Engineer: How does a small helical binder grip a surface where exposed backbone and hydrophobic patches lie among charged side chains? The target is a Bacillota protein containing a ribosomal protein eL8/eL30/eS12/Gadd45 domain.

Target sequence: MISELASQEKVIGVKQSRKAIRESRAARVYLACDADPAITEPVAESCQAAGIPVETDYTMTQLGQACRITVGASVVAVLEK

Starting minibinder: GEEEELLSSEELRRIIYIAIKIIKYYWKNSDDEKIDILINRIATSIANFLVERYGKRYPEIIKIFYDEIF

This is the structural model for those sequences.
Amino acid sequence: MISELASQEKVIGVKQSRKAIRESRAARVYLACDADPAITEPVAESCQAAGIPVETDYTMTQLGQACRITVGASVVAVLEK
Amino acid sequence: GEEEELLSSEELRRIIYIAIKIIKYYWKNSDDEKIDILINRIATSIANFLVERYGKRYPEIIKIFYDEIF
Repeated sequence: MISELASQEKVIGVKQSRKAIRESRAARVYLACDADPAITEPVAESCQAAGIPVETDYTMTQLGQACRITVGASVVAVLEK
Repeated sequence: GEEEELLSSEELRRIIYIAIKIIKYYWKNSDDEKIDILINRIATSIANFLVERYGKRYPEIIKIFYDEIF
């Protein structure tokens, strides 16, 4: 659930998330359902290729609230332990 | 009182430009997950501060910072 996101180690943002995916450090990725597809589709493709689970049930505002970033978040990557 | 004054647009842009360069340098040259997490948290804190203090006055500067970092 999204409430668990607040307590998990993560990086916020497209650029940081793509780095975590490339470096095989991402355990799960959240893509905001109302974000620009030009931003989220390349990330989704990278996740699919790497076998990383993707969650798309939440808006940018909901992700922002869970991650405590006021402007919202389009992409959040939860990191492997 | 005079405890805190808002920066001008020019002053804020200069500081934000420096902050962007520093964050990008360490993020791009980092191979340490703990440093990446720390930099991401620092950047998040800066974004929240900008919205709180300058969100009404300089939304365009906040967008520049967000787009360059996140």

Analyst: It needs to cover the nonpolar patches while giving buried polar groups hydrogen-bond partners. All structures and outcomes here are computed predictions, and real binding may differ. Each variant is compared with the parent, the best design so far.

Engineer: What does S30A do? In the loop after the binder's first helix, Ser30 makes a backbone hydrogen bond with target Lys19.

Analyst: The modelled interaction gets weaker, so serine stays. Ala30 only grazes target Lys19 and the bond is gone. Serine may help hold the loop in a suitable shape.

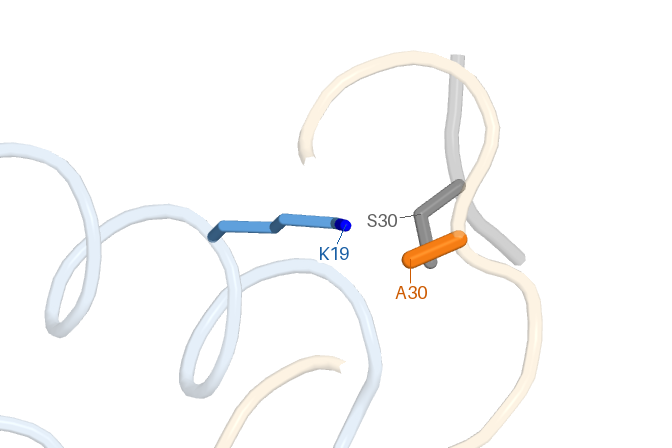
S30A beside target Lys19, with the old side chain gray, the new one orange and target residues blue. Throughout, dashed lines are the polar contacts of just the one model drawn; the text follows the consensus of the predictions, so the two can differ.

Engineer: And W27R? Trp27, on the binder's first helix, lies against target Lys15, Gln16 and Lys19, hydrogen bonding with the latter two.

Analyst: This is a better predicted binder and becomes the parent. Arg27 rests against target Gln16 and Lys19 without those bonds, while binder Asp36 and Asn40 gain hydrogen bonds with Gln16. Removing the bulky ring may let the second helix engage that glutamine.

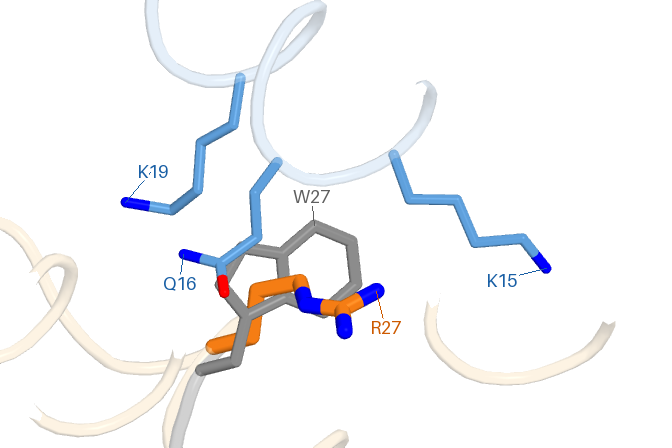
W27R with target Lys15, Gln16 and Lys19.

Engineer: What about E33I+D36R+I39H+V51T, along the second helix? Binder Glu33 contacts target Arg25 and Leu79, Asp36 forms a salt bridge with target Lys19, Ile39 brushes target Gln16, and Val51 meets target Thr70.

Analyst: Predicted binding is far weaker, and the binder cannot be placed reliably. Arginine in place of Asp36 could repel target Lys19, but the mutations cannot be judged separately.

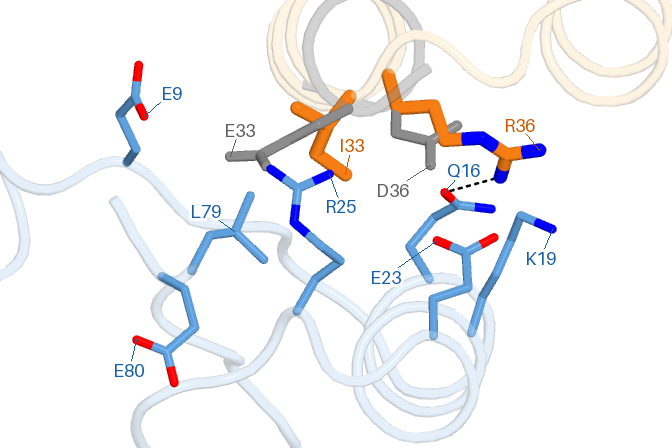
D36R and E33I with nearby target residues, including Lys19, Arg25 and Leu79.

Engineer: Take D31W+N48W+V51T+F70L. Binder Asp31 has a backbone hydrogen bond with target Arg25, Asn48 bonds to target Arg68 and Thr70, and Val51 touches that threonine. The terminal Phe70 covers target Ile12, Gly13 and Ile69, pairing its backbone with target Val14 and Lys15.

Analyst: It is a much poorer predicted binder, with no dependable docking arrangement. Losing the compact hydrogen-bonding amide of Asn48 is one possible cause.

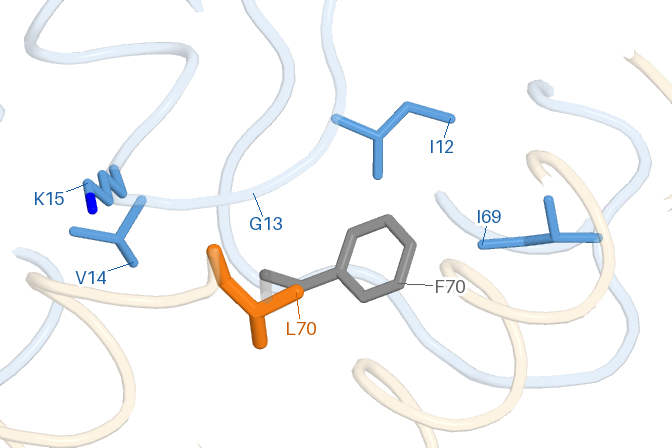
F70L with target Ile12, Gly13, Val14, Lys15 and Ile69.

Engineer: What happens with I37Q alone? Ile37, on the binder's second helix, sits against target Glu9 and Leu79.

Analyst: The modelled interaction gets far weaker, and the binder's position becomes uncertain. Target Leu79 probably needs a nonpolar neighbor, since burying an amide there would strip away its water without replacing the hydrogen bonds.

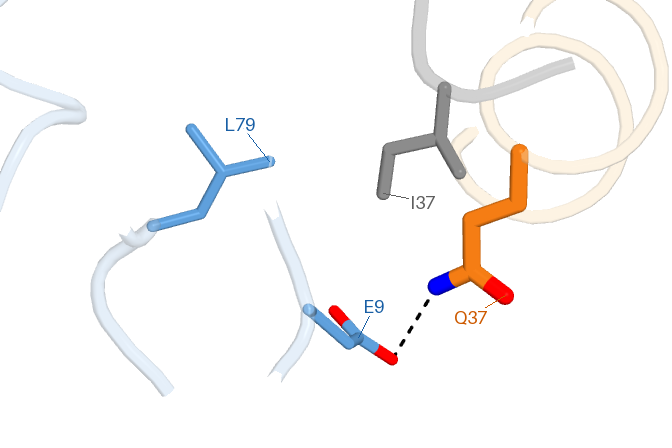
I37Q with target Glu9 and Leu79.

Engineer: How about E33H+D36S+N48D+E68F? Binder Glu33, Asp36 and Asn48 engage target Arg25, Lys19 and Thr70 respectively, and Glu68, on the third helix, has a backbone hydrogen bond with target Lys15.

Analyst: Predicted binding falls sharply, leaving no trustworthy complex. Serine cannot keep the salt bridge, and aspartate lacks asparagine's hydrogen-bond donor. Either change could contribute.

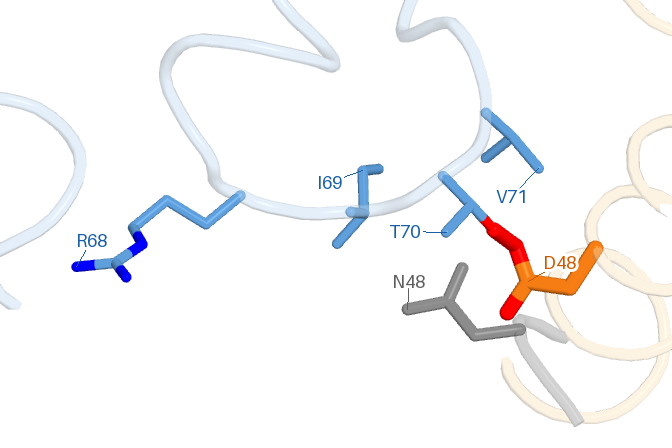
N48D with target Arg68, Ile69, Thr70 and Val71.

Engineer: And K21R? Lys21, on the binder's first helix, has no persistent contact with the target.

Analyst: The modelled interaction is essentially unchanged, and the parent stays. Arg21 finds no lasting partner either, as might be expected when charge is conserved outside the interface.

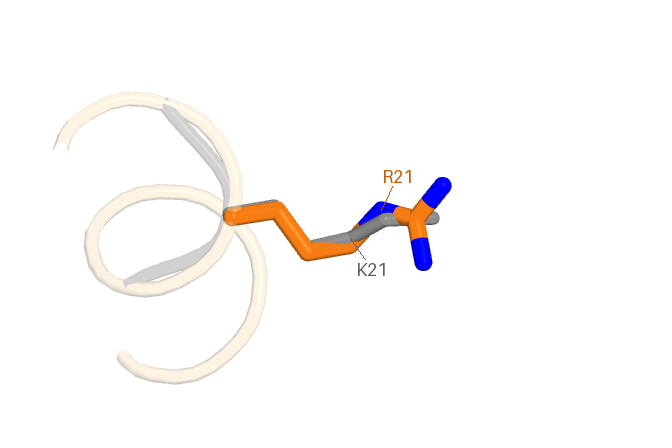
K21R, with no target residue close enough to draw.

Engineer: What comes of E33K+Y66A+E68D+F70V? Binder Glu33 lies by target Arg25, Glu68 bonds with target Lys15, and Phe70 covers target Ile12. Tyr66, on the third helix, leans on target Val71 and bonds to the backbone of target Gly72.

Analyst: A far poorer predicted binder results, with no clear placement. Shrinking both aromatic residues may remove too much packing, though the charge reversal beside target Arg25 could also matter.

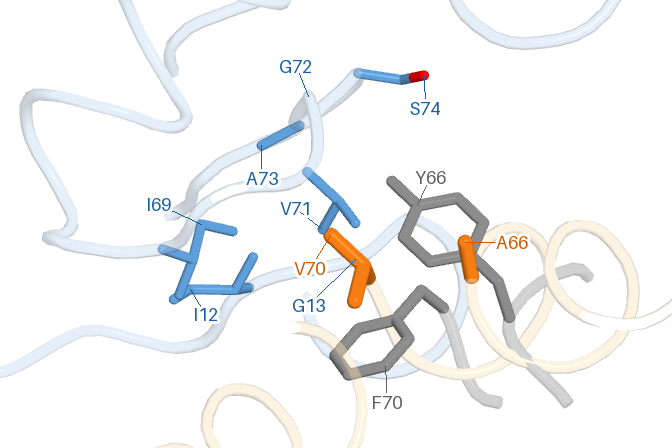
F70V and Y66A with target residues including Ile12, Ile69, Val71 and Gly72.

Engineer: Consider K21R+D31E+N40Q+T44V. Binder Lys21 is outside the interface, Asp31 bonds with target Arg25, and Thr44 touches target Ile69. Asn40, midway along the second helix, nestles against target Val11, Ile12 and Gln16, bonding to the Ile12 backbone and to Gln16.

Analyst: The modelled interaction gets weaker. Gln40 bonds to the backbone of target Lys10 and Ile12 but leaves Gln16, Val44 keeps its contact, and Arg21 stays free. Binder Glu31 and Glu33 disengage from target Arg25, while Arg27 loses its packing and Ser30 its bond with target Lys19. The longer Gln40 may displace that end of the binder, but its effect is not isolated.

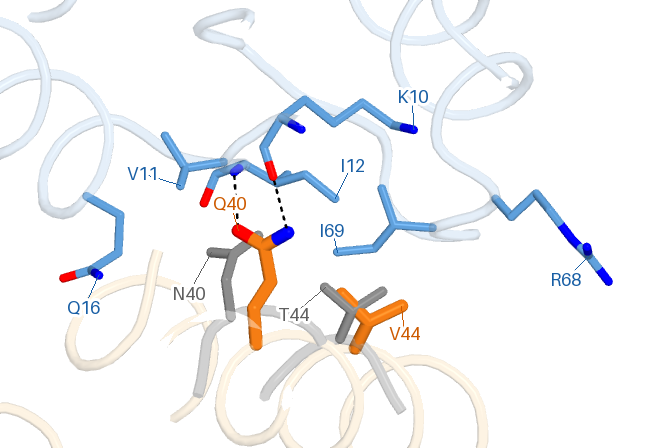
N40Q and T44V with target residues including Lys10, Ile12, Gln16 and Ile69.

Engineer: What about I69E? The binder's own Ile69, on its third helix, just skims target Lys15.

Analyst: This is a much poorer predicted binder. Glu69 lightly touches target Ile12, Gly13 and Val14. Binder Glu68 gains a salt bridge with target Lys15, but Asp67 loses its bond to that lysine and Asn40 its bond to target Gln16. These shifts hardly explain so large a drop; perhaps isoleucine supports the binder's own fold.

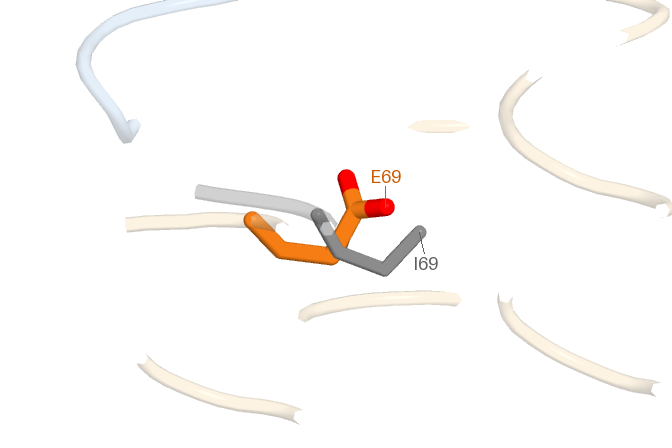
I69E, with no target residue near enough to show.

Engineer: And D31K, reversing the charge of the binder loop residue that bonds with target Arg25?

Analyst: Predicted binding holds about level, so the parent is kept. Lys31 retains the backbone hydrogen bond, which suggests that this contact depends little on charge. Backbone bonds from binder Asp36 to target Gln16, and from binder Asp67 and Glu68 to target Lys15, disappear without evident net cost.

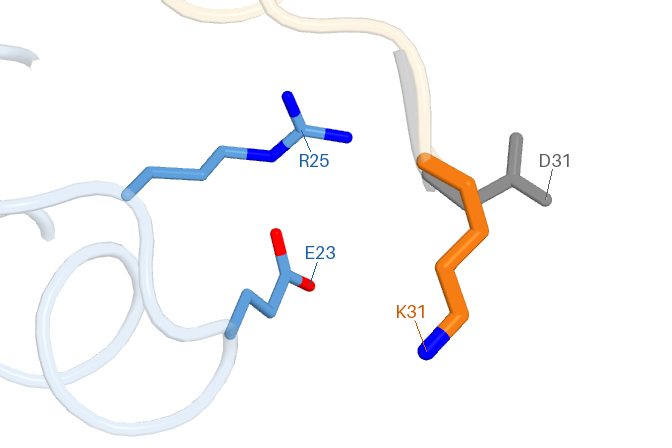
D31K with target Glu23 and Arg25.

Engineer: How does S30E+D32Y+E68D+F70T fare? In the binder's loop, Ser30 bonds with target Lys19 and Asp32 grazes target Arg25. At its tail, Glu68 and Phe70 both bond with target Lys15.

Analyst: The modelled interaction becomes much weaker, and its geometry is unreliable. A small polar threonine may cover target Ile12 poorly, or the loop may suffer without its serine, as S30A suggests.

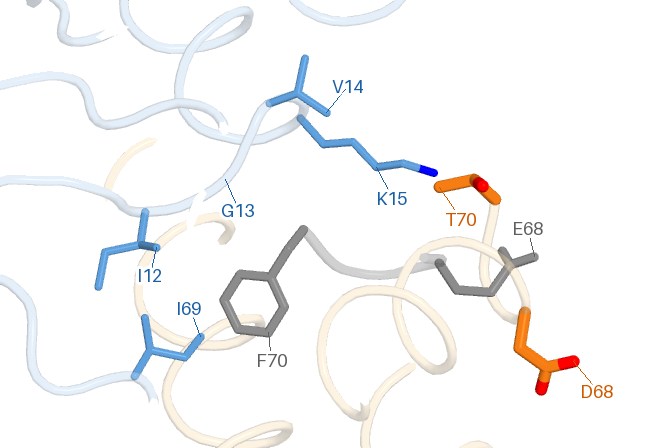
F70T and E68D laid onto the parent's pose, with target Ile12, Gly13, Val14, Lys15 and Ile69.

Engineer: What does E5S do? Glu5, in the binder's opening loop, makes no sustained target contact.

Analyst: It is about as good a predicted binder as the parent and is not carried forward. Ser5 also stays clear of the target, which probably explains the indifference.

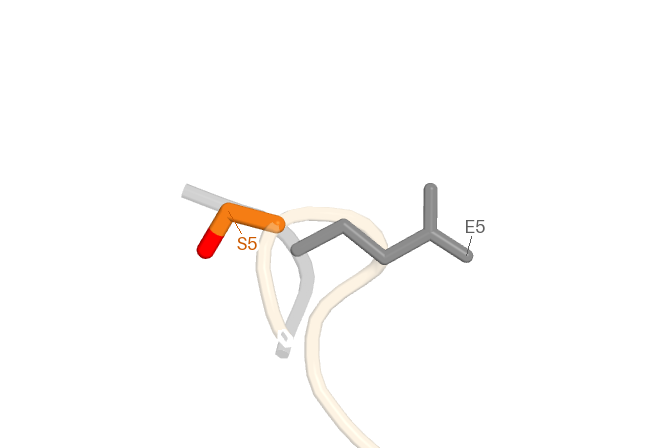
E5S, with no target residue within drawing range.

Engineer: And R27Y+I37H+Y66V+D67W? Binder Arg27 touches target Gln16 and Lys19, Ile37 meets target Leu79, Tyr66 engages target Val71 and Gly72, and Asp67 bonds with target Lys15.

Analyst: Expected binding drops steeply, and no credible arrangement emerges. All three helices change, so the cause is unclear, although a polar histidine beside target Leu79 recalls I37Q.

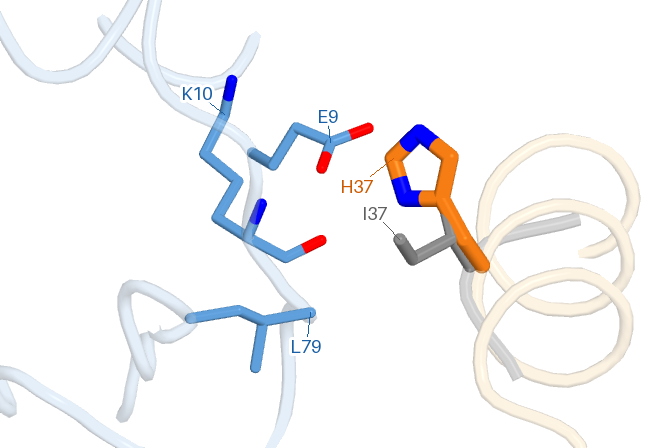
I37H laid onto the parent's pose, with target Glu9, Lys10 and Leu79.

Engineer: What about S9A+I16V+E33I+N40Q? Binder Ser9 and Ile16, on the first helix, have no stable target contacts. Glu33 touches target Arg25 and Leu79 near the like-charged target Glu9, and Asn40 bonds with target Ile12 and Gln16.

Analyst: The modelled interaction gets far weaker. Ala9 and Val16 remain unengaged, Ile33 keeps the packing, and Gln40 holds target Ile12 but loses Gln16. Binder Arg27 and Ser30 again lose interactions with target Lys19, as does Asp31 with target Arg25. Seeing this in both N40Q variants suggests that glutamine is too long, without proving it.

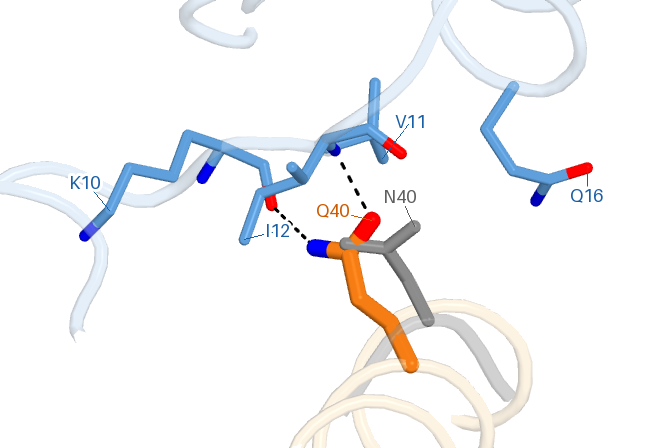
N40Q with target Lys10, Val11, Ile12 and Gln16.

Engineer: Take I39V+N48H+E68Y+F70L. Binder Ile39 brushes target Gln16, Asn48 bonds to target Arg68 and Thr70, and Glu68 and Phe70 bond with target Lys15.

Analyst: This makes a far poorer predicted binder whose placement is unresolved. As with the other Asn48 replacements, disrupted bonding around target Thr70 is plausible, but accompanying mutations cloud the cause.

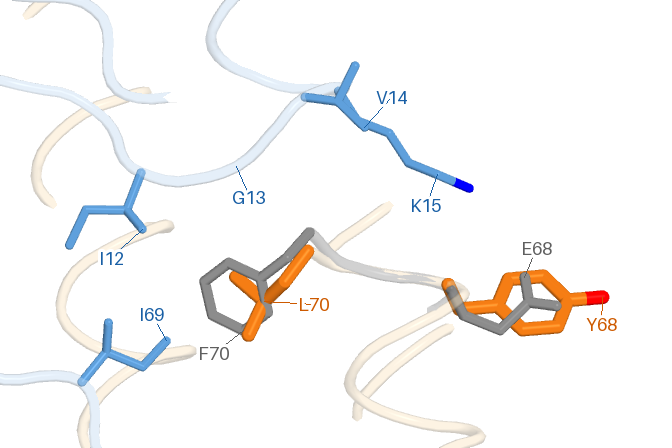
F70L and E68Y laid onto the parent's pose, with target Ile12, Gly13, Val14, Lys15 and Ile69.

Engineer: What happens with E33L+D36N+I39R+N40S? These second-helix positions face target Leu79, Lys19, Gln16 and Ile12 respectively.

Analyst: The modelled interaction is much weaker, with no well-defined complex. Neutral Asn36 cannot form the salt bridge, and Ser40 may be too short to reach the target backbone. Neither is tested alone.

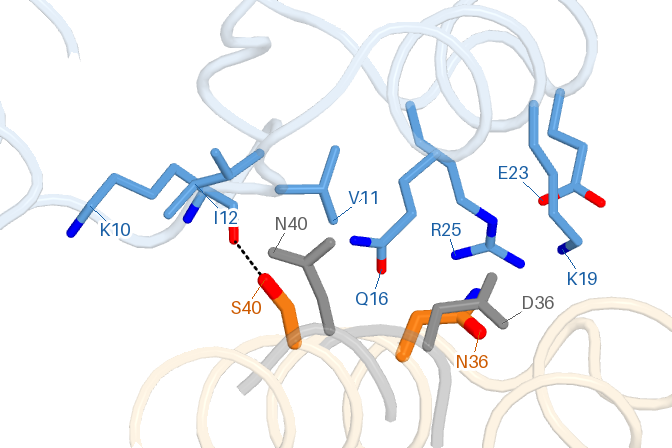
N40S and D36N with target residues including Val11, Ile12, Gln16 and Lys19.

Engineer: And E3N+D32E+I37L+F70L? Binder Glu3 has no regular target partner, Asp32 grazes target Arg25, Ile37 meets target Glu9 and Leu79, and Phe70 covers target Ile12, Gly13 and Ile69.

Analyst: The modelled interaction gets stronger, making this the parent. Asn3 stays free and Glu32 remains marginal. Leu37 keeps target Leu79 but leaves Glu9, while Leu70 gives up the ring's packing yet retains backbone pairing with target Val14 and Lys15.

Binder Arg27 now hydrogen bonds to target Gln16, Asp36 trades its backbone bond with that residue for a side-chain one, and Thr44 meets target Ile12. Binder Asn40 loses its bond to target Gln16, and Asn48 its bond to target Arg68. The leucines may let the helices settle differently, though no single mutation earns the credit. Evidently F70L can be tolerated, despite appearing in poorer variants.

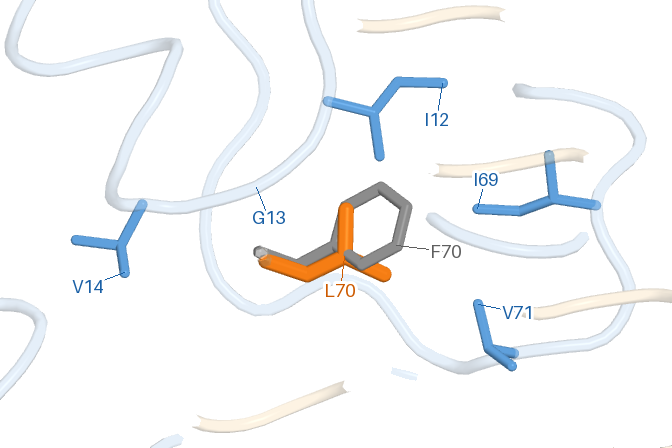
F70L with target Ile12, Gly13, Val14, Ile69 and Val71.

Engineer: Which design comes out best overall?

Analyst: The one carrying E3N+W27R+D32E+I37L+F70L. It is a far better predicted binder than the starting design, and its interface is modelled with confidence.

Final sequence: GENEELLSSEELRRIIYIAIKIIKYYRKNSDEEKIDLLINRIATSIANFLVERYGKRYPEIIKIFYDEIL

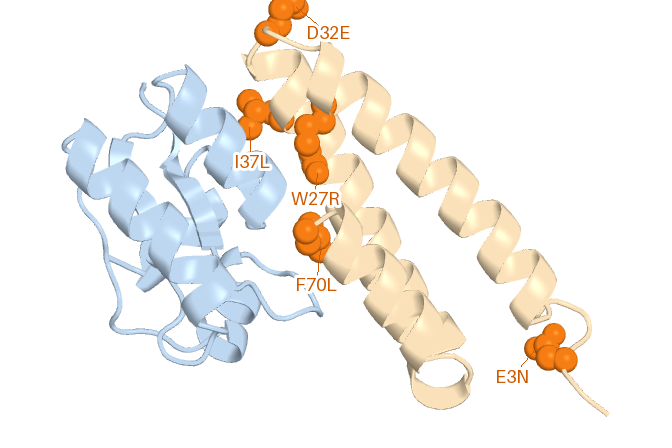
The final complex, with the target pale blue, the binder pale orange and side chains that differ from the start as orange spheres.

Engineer: So what does this target want from a binder?

Analyst: From single mutations, the predictions favor arginine over tryptophan at binder position 27, beside target Gln16 and Lys19, and serine over alanine at 30. They also favor a nonpolar side chain at 37 against target Leu79, with leucine in the best design, and isoleucine over glutamate at binder position 69.

Less directly, they favor keeping binder Asp36 paired with target Lys19, the short amides of Asn40 and Asn48 bonded to target Ile12 and Thr70, and Tyr66 against target Val71 and Gly72. At binder position 70, leucine or phenylalanine can supply the backbone pairing with target Val14 and Lys15. Binder positions 5, 21 and 31 tolerate the single mutations tried. The predictions argue against putting polar groups at 37, resizing the two asparagines, or replacing several hydrogen-bonding interface residues at once.